# Nanobody substitutions at the interface with a PemK-like, MazF-like toxin

The target is a PemK-like, MazF-like toxin of a type II toxin-antitoxin system from Lachnospiraceae.

Target sequence: MVSQGEIIKVEGIKNHLLVVSRDIINENEVCIVIPLSNNFSESVTHIKNSFSKDLLITEQLRYIDLNTRFYKKLGTLPLNEMQNIIDVIQGLFDIL

Starting nanobody, numbered sequentially like the target: EVQLVESGGGLVQAGGSLRLSCVASGITIADDIMAWYRQPPGNERDWVATIIDDLTNYADSVKGRFTVSRDNAKNTLYLQMNSLEPEDTATYYCWDVDADIWGQGTLVTVSS

Predicted structure:
Amino acid sequence: MVSQGEIIKVEGIKNHLLVVSRDIINENEVCIVIPLSNNFSESVTHIKNSFSKDLLITEQLRYIDLNTRFYKKLGTLPLNEMQNIIDVIQGLFDIL
Amino acid sequence: EVQLVESGGGLVQAGGSLRLSCVASGITIADDIMAWYRQPPGNERDWVATIIDDLTNYADSVKGRFTVSRDNAKNTLYLQMNSLEPEDTATYYCWDVDADIWGQGTLVTVSS
């Protein structure tokens, strides 16, 4: 089972991934992730993290079924970083 | 031949310390993402720690007790383990994440 805030490497996916979904979803071996990437410039939605120099691309939300893929943990982000990341993701869906 | 060789495991009493080494040959690890994993007896392998450049990251169960580091001149990855608990008993593996190469493992036994 993956947990919210974990950085994972998933078979067949090039980028390392941050798990942003809550554990109530993750306990079914599915998750929602965002990628770490060096292909983008820093912005309000492309943000720094304490795991690596790559940026979190918060708009590239992706569903992954981990029952069908091997994965390995590489790290975790602290709660204060996760709160900021979730705030940015929530802002993507604000109704003006 | 490319290989990672762990050493430094052994029997230690609870509260004790050990330092594990992982010596790389045939590959330079200085720029690679490196990780420590452990496999408790009869269990799945668990993530312990990761080092990327100067950045380190730890599983909650080992934070404040374990320190990952590397010595680029010796092409060696280290895991300093302090305040060891019986739950830390496992075979410890180093992993070069970029090269996808694992060591053979070193056994750590923590007795109460």

All structures and effects described here come from computation, not from experiment.

## Mutant 1: Asn57Val

In the starting binder, the first baseline, Asn57 of CDR2 rests against target Gly75 and hydrogen-bonds to the backbone of Thr76. The predicted effect of Asn57Val on affinity is strongly detrimental.

No reliable complex emerges, so new contacts cannot be described. Valine is similar in size to asparagine but lacks its amide, which suggests that this position needs a polar group suited to the target backbone.

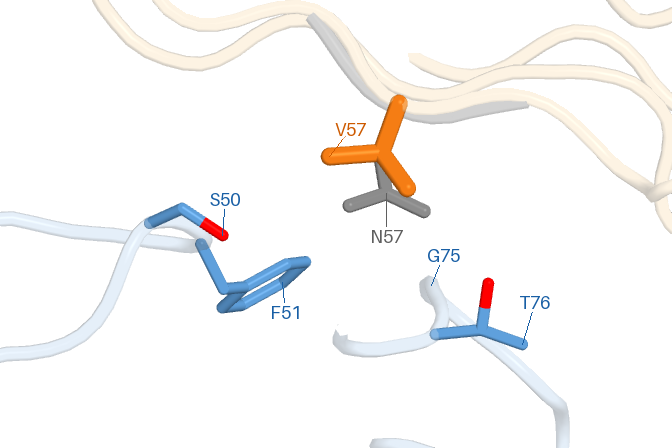
Asn57Val overlaid on the baseline pose near target Gly75 and Thr76, with the old side chain gray, the new one orange and target residues blue. The close-ups each come from a single predicted structure, whose polar contacts are dashed; a bond that most other predictions lack is treated as absent in the text.

## Mutant 2: Ile52Met, Asp53Tyr and Trp95Glu

In CDR2, Ile52 touches target Phe51, and Asp53 forms a salt bridge with target Lys53. Trp95 of CDR3 lies against target Lys9, Lys72 and Leu74. Together, these substitutions are predicted to strongly disfavor binding.

The binder has no well-defined placement. Glutamate might seem a good partner for two lysines, but it cannot cover their aliphatic stems and a leucine as an indole ring can. That loss is a plausible cause, although the three effects cannot be separated.

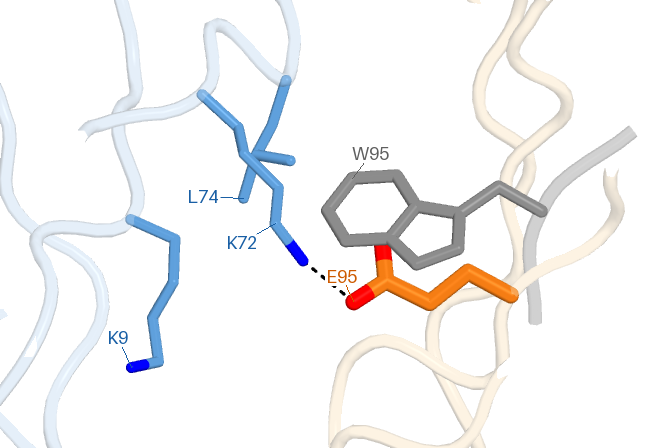
Trp95Glu with target Lys9, Lys72 and Leu74.

## Mutant 3: Ile33Pro, Asp53Tyr and Leu55Met

Ile33 of CDR1 only grazes target His16. In CDR2, Asp53 pairs with target Lys53, and Leu55 touches target Ser52. The computed binding verdict is an improvement, and this mutant becomes the baseline.

Pro33 now sits against His16, Tyr53 trades the salt bridge for packing on Lys53, and Met55 extends along Ser50, Phe51 and Ser52. Binder Thr50 and Asn57 also gain contact with target Phe51, as does Val97 with target Lys9. Closer packing probably explains the gain, but this mutant alone cannot assign it to one substitution.

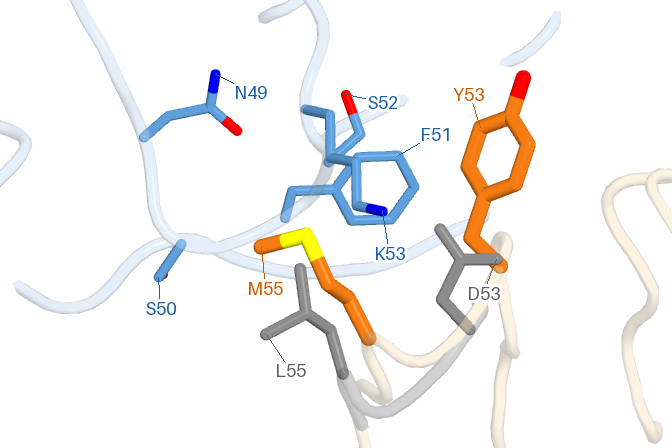
Leu55Met and Asp53Tyr beside the target loop from Asn49 to Lys53.

## Mutant 4: Asp98Met

In the new baseline, Asp98 of CDR3 hydrogen-bonds to target His16. With Asp98Met, the modelled association seems to deteriorate sharply.

The prediction no longer settles on a convincing complex. Methionine is uncharged and a poor hydrogen-bond acceptor, so the likely cost is the loss of a well-placed carboxylate beside the histidine.

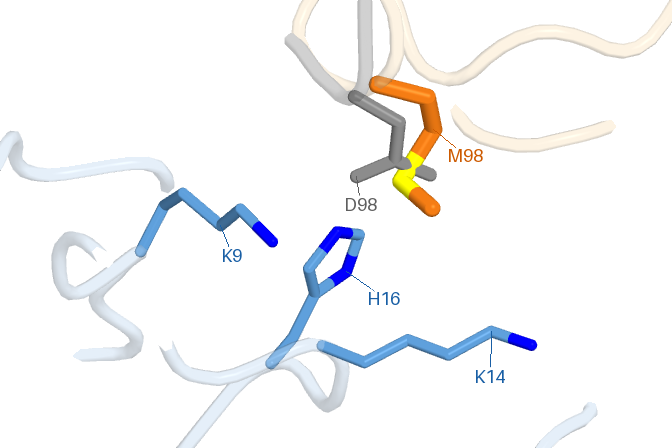
Asp98Met overlaid on the baseline pose near target Lys9, Lys14 and His16.

## Mutant 5: Thr50Val

Thr50 of CDR2 touches target Phe51 and hydrogen-bonds to the backbone of Leu74. The expected effect of Thr50Val on affinity is severely detrimental.

The binding mode becomes uncertain. Valine has nearly the shape of threonine, with a methyl in place of the hydroxyl. This small difference suggests that the hydroxyl matters and that filling the space is not enough.

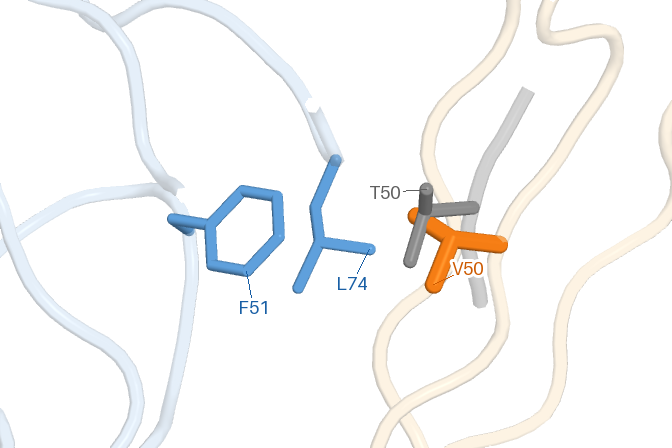
Thr50Val with target Phe51 and Leu74.

## Mutant 6: Met55Leu

Met55 of CDR2 lies along target Ser50, Phe51 and Ser52. Restoring leucine is predicted to have a roughly neutral influence on binding, and the baseline keeps methionine.

Leu55 retains the contacts with Phe51 and Ser52 but misses Ser50. That extra reach therefore seems to be worth little, and either nonpolar side chain can serve.

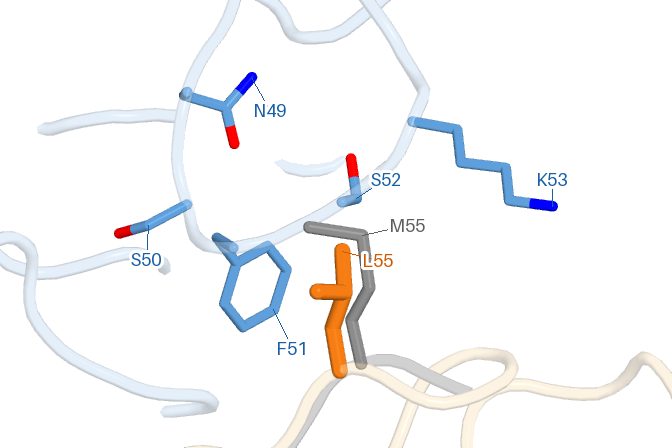
Met55Leu beside target Ser50, Phe51 and Ser52.

## Mutant 7: Thr50Asn, Asp54Asn and Val97Ile

Binder Thr50 contacts target Phe51 and the Leu74 backbone, while binder Asp54, also in CDR2, has no stable partner on the target. Val97 of CDR3 touches target Lys9 and Leu74. The predicted verdict for this combination is greatly worsened binding.

No dependable pose is found. Asparagine places its polar atoms farther out than threonine does, and isoleucine adds a carbon to a packed position. Either could disturb the fit, and an indirect effect of Asp54Asn cannot be excluded.

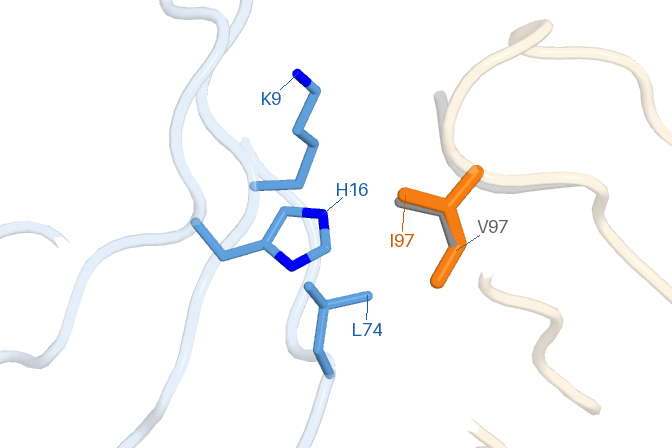
Val97Ile overlaid on the baseline pose near target Lys9, His16 and Leu74.

## Mutant 8: Thr50Ser, Ile52Val and Asp98Ile

Binder Thr50 bonds to the target Leu74 backbone and touches Phe51, Ile52 covers target Phe51 and Ser52, and Asp98 bonds to target His16. With all three replaced, the computed association seems to weaken greatly.

The complex is poorly defined. Serine keeps the hydroxyl, but both CDR2 substitutions remove a carbon near Phe51. Ile98 also lacks the carboxylate, which may be explanation enough given Asp98Met, so serine itself cannot be judged.

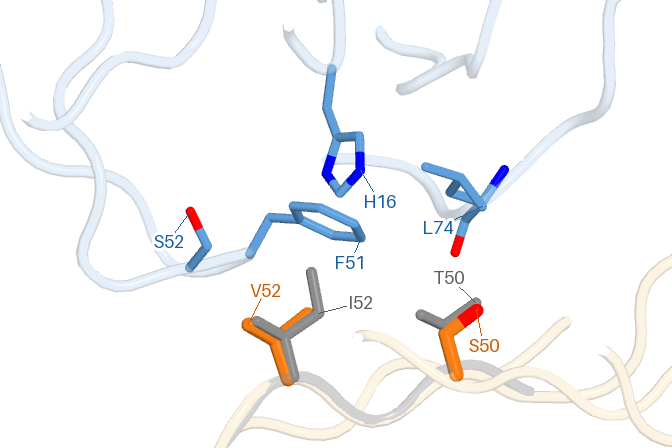
Thr50Ser and Ile52Val overlaid on the baseline pose near target Phe51, Ser52 and Leu74.

## Mutant 9: Pro33Asn, Met55His and Trp95Gln

Binder Pro33 rests on target His16, Met55 on target Ser50 through Ser52, and Trp95 on target Lys9, Lys72 and Leu74. The predicted effect on affinity is highly detrimental.

The model cannot place this binder with confidence. Each substitution makes a packing residue more polar, probably sacrificing nonpolar contact. As in mutant 2, the large ring of Trp95 is lost, but its share of the damage is unknown.

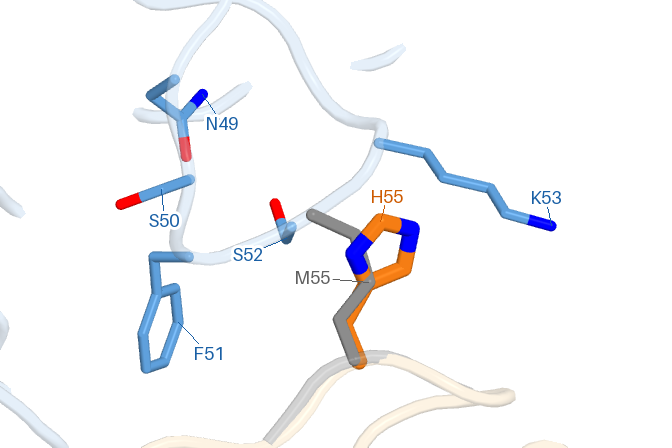
Met55His overlaid on the baseline pose near target Ser50, Phe51 and Ser52.

## Mutant 10: Ile52Pro, Tyr53Ile and Asn57His

In CDR2, Ile52 touches target Phe51 and Ser52, and Tyr53 touches target Lys53. Asn57 contacts target Phe51 and Gly75 and bonds to the Thr76 backbone. These substitutions within the binding region are expected to disfavor binding heavily.

No credible arrangement results. Proline may distort CDR2, and histidine, though polar, may not reproduce the hydrogen-bond geometry of asparagine. Neither explanation is tested separately.

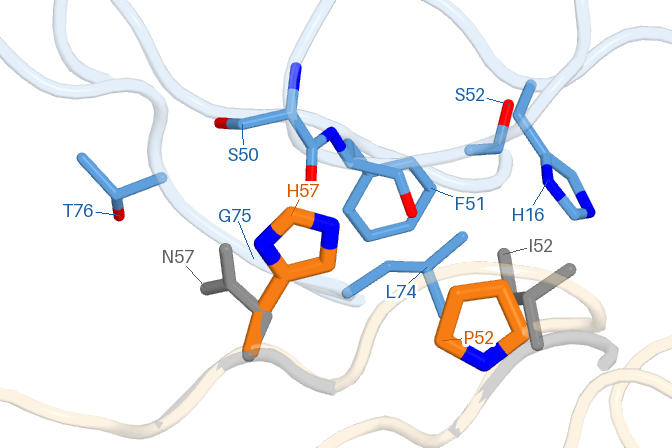
Asn57His and Ile52Pro overlaid on the baseline pose near target Phe51, Ser52, Gly75 and Thr76.

## Mutant 11: Tyr53Asp

Tyr53 of CDR2 lies against target Lys53, and this substitution returns it to the starting residue. The modelled verdict is improved binding. The mutant becomes the baseline, carrying Pro33 and Met55 forward.

Asp53 still packs on Lys53 but now hydrogen-bonds to its backbone, in place of the original salt bridge. This bond appears to outweigh both the nearby like charge of target Asp54 and the lost contact between binder Met55 and target Ser50. The gain in mutant 3 thus probably came despite the tyrosine.

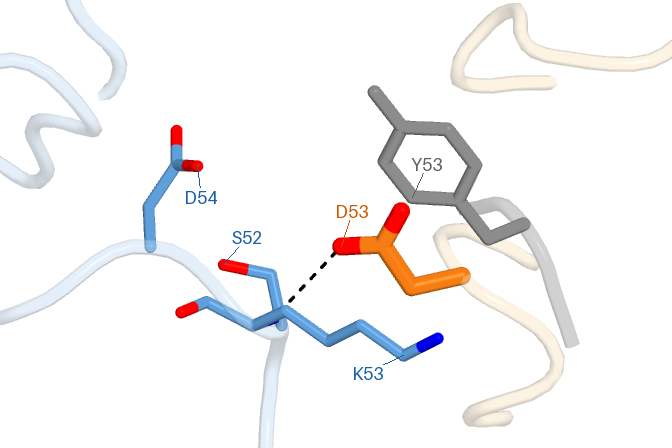
Tyr53Asp with target Ser52, Lys53 and Asp54.

## Mutant 12: Thr50Val, Ile52Met and Asp53Thr

Binder Thr50 and Asp53 bond to the target backbone at Leu74 and Lys53, respectively, while Ile52 covers target Phe51 and Ser52. With these three substitutions, the predicted association seems to deteriorate drastically.

The binder finds no clear position. Thr50Val alone had a similar effect on the previous baseline and could account for the result, which therefore says little about Met52 or Thr53.

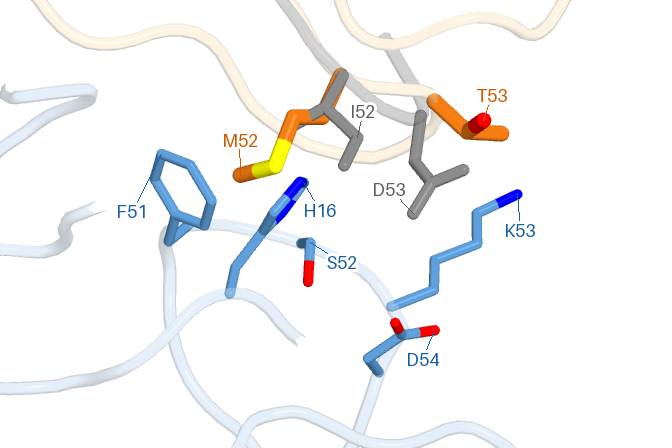
Ile52Met and Asp53Thr overlaid on the baseline pose near target Phe51, Ser52, Lys53 and Asp54.

## Mutant 13: Thr50Ile, Asn57Gly and Val97Lys

Binder Thr50 and Asn57 bond to the target backbone at Leu74 and Thr76, and Val97 touches target Lys9 and Leu74. The computed effect on affinity is strongly detrimental.

No trustworthy structure is obtained. Both CDR2 substitutions remove polar groups facing the target strand, and Lys97 would bring a positive charge close to Lys9. Any of these could contribute.

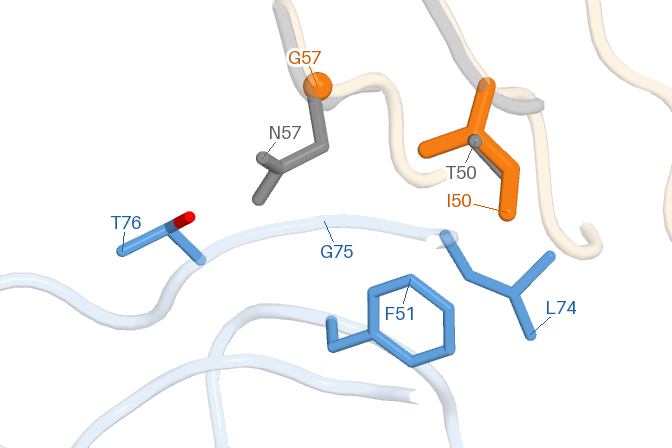
Asn57Gly and Thr50Ile overlaid on the baseline pose near target Phe51, Leu74, Gly75 and Thr76.

## Mutant 14: Thr50Pro, Asn57Leu and Asp98Glu

Binder Thr50, Asn57 and Asp98 hydrogen-bond to target Leu74, Thr76 and His16, respectively. Replacing them together is predicted to strongly disfavor binding.

The pose is unresolved. Neither proline nor leucine has a side chain that can hydrogen-bond, echoing the valine substitutions at these positions. Glutamate retains the charge of Asp98, but whether its extra length is tolerated remains open.

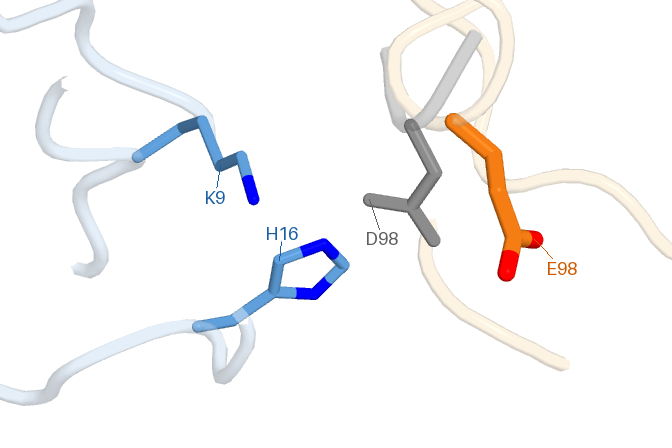
Asp98Glu overlaid on the baseline pose near target Lys9 and His16.

## Mutant 15: Val97Leu

Val97 of CDR3 sits against target Lys9 and Leu74. The predicted verdict for Val97Leu is much worsened binding.

Even this conservative substitution leaves no reliable complex. Leucine is longer than valine and branches farther from the backbone, so the site probably has little spare room. Isoleucine and lysine, tried only in combinations, are also larger than valine.

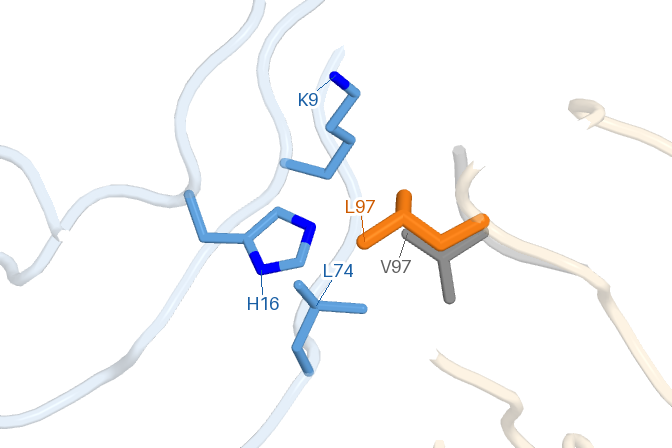
Val97Leu overlaid on the baseline pose near target Lys9, His16 and Leu74.

## Mutant 16: Pro33Glu

Pro33 of CDR1 packs against target His16. With Pro33Glu, the modelled association seems to deteriorate, and the baseline is retained.

Glu33 hydrogen-bonds to His16 and touches both His16 and Leu74, while binder Thr50 gains packing on Leu74. However, binder Asp98 loses its bond to His16, and Trp95 loses contact with target Lys9. The new carboxylate may compete with Asp98 for the histidine, so its added contacts come at the expense of existing ones.

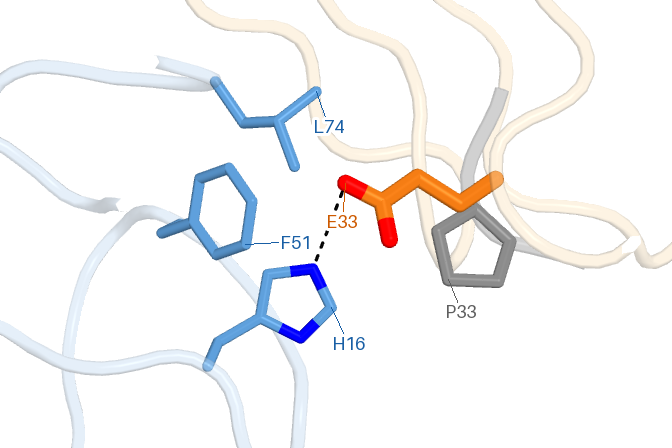
Pro33Glu with target His16, Phe51 and Leu74.

## The final design

The best design is mutant 11: EVQLVESGGGLVQAGGSLRLSCVASGITIADDPMAWYRQPPGNERDWVATIIDDMTNYADSVKGRFTVSRDNAKNTLYLQMNSLEPEDTATYYCWDVDADIWGQGTLVTVSS

It differs from the start only by Ile33Pro and Leu55Met, and is predicted to bind far better, with a confidently modelled interface. The neutral Met55Leu reversion points toward Pro33 as the larger contributor, although Ile33Pro is never tested alone.

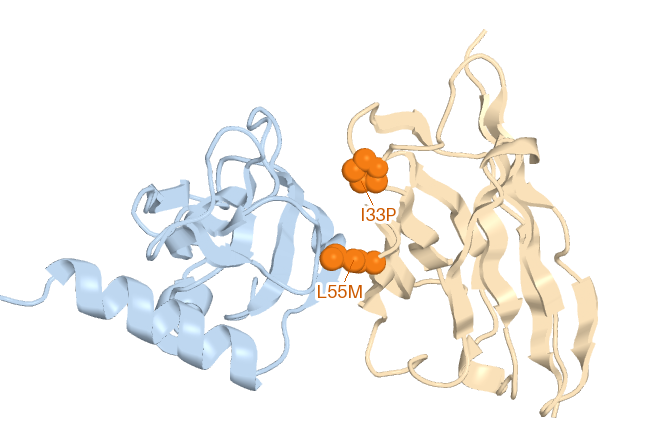
The final complex, with the target pale blue, the binder pale orange and the side chains that differ from the start as orange spheres.

## What this target wants from a binder

The predictions favor a binder that grips the target strand from Lys72 to Thr76. Binder Thr50 and Asn57 supply short polar side chains for its backbone, and valine is poorly tolerated at either position. Framework residues Tyr37 and Trp47 add backbone hydrogen bonds and Trp102 packs on Lys72, though none of these is varied.

Around target Lys9 and Leu74, the models favor compact Val97 beside the broad ring of Trp95. At target His16, they favor Pro33 for packing and Asp98 for hydrogen bonding. Along the target loop from Phe51 to Lys53, they favor aspartate over tyrosine at binder position 53, with nonpolar packing from Ile52 and either methionine or leucine at 55. The preferences for Trp95 and Ile52 are less certain because both are replaced only in combinations.

The computed results argue against removing the polar groups at binder positions 50, 57 and 98, enlarging Val97, or placing a second carboxylate beside target His16.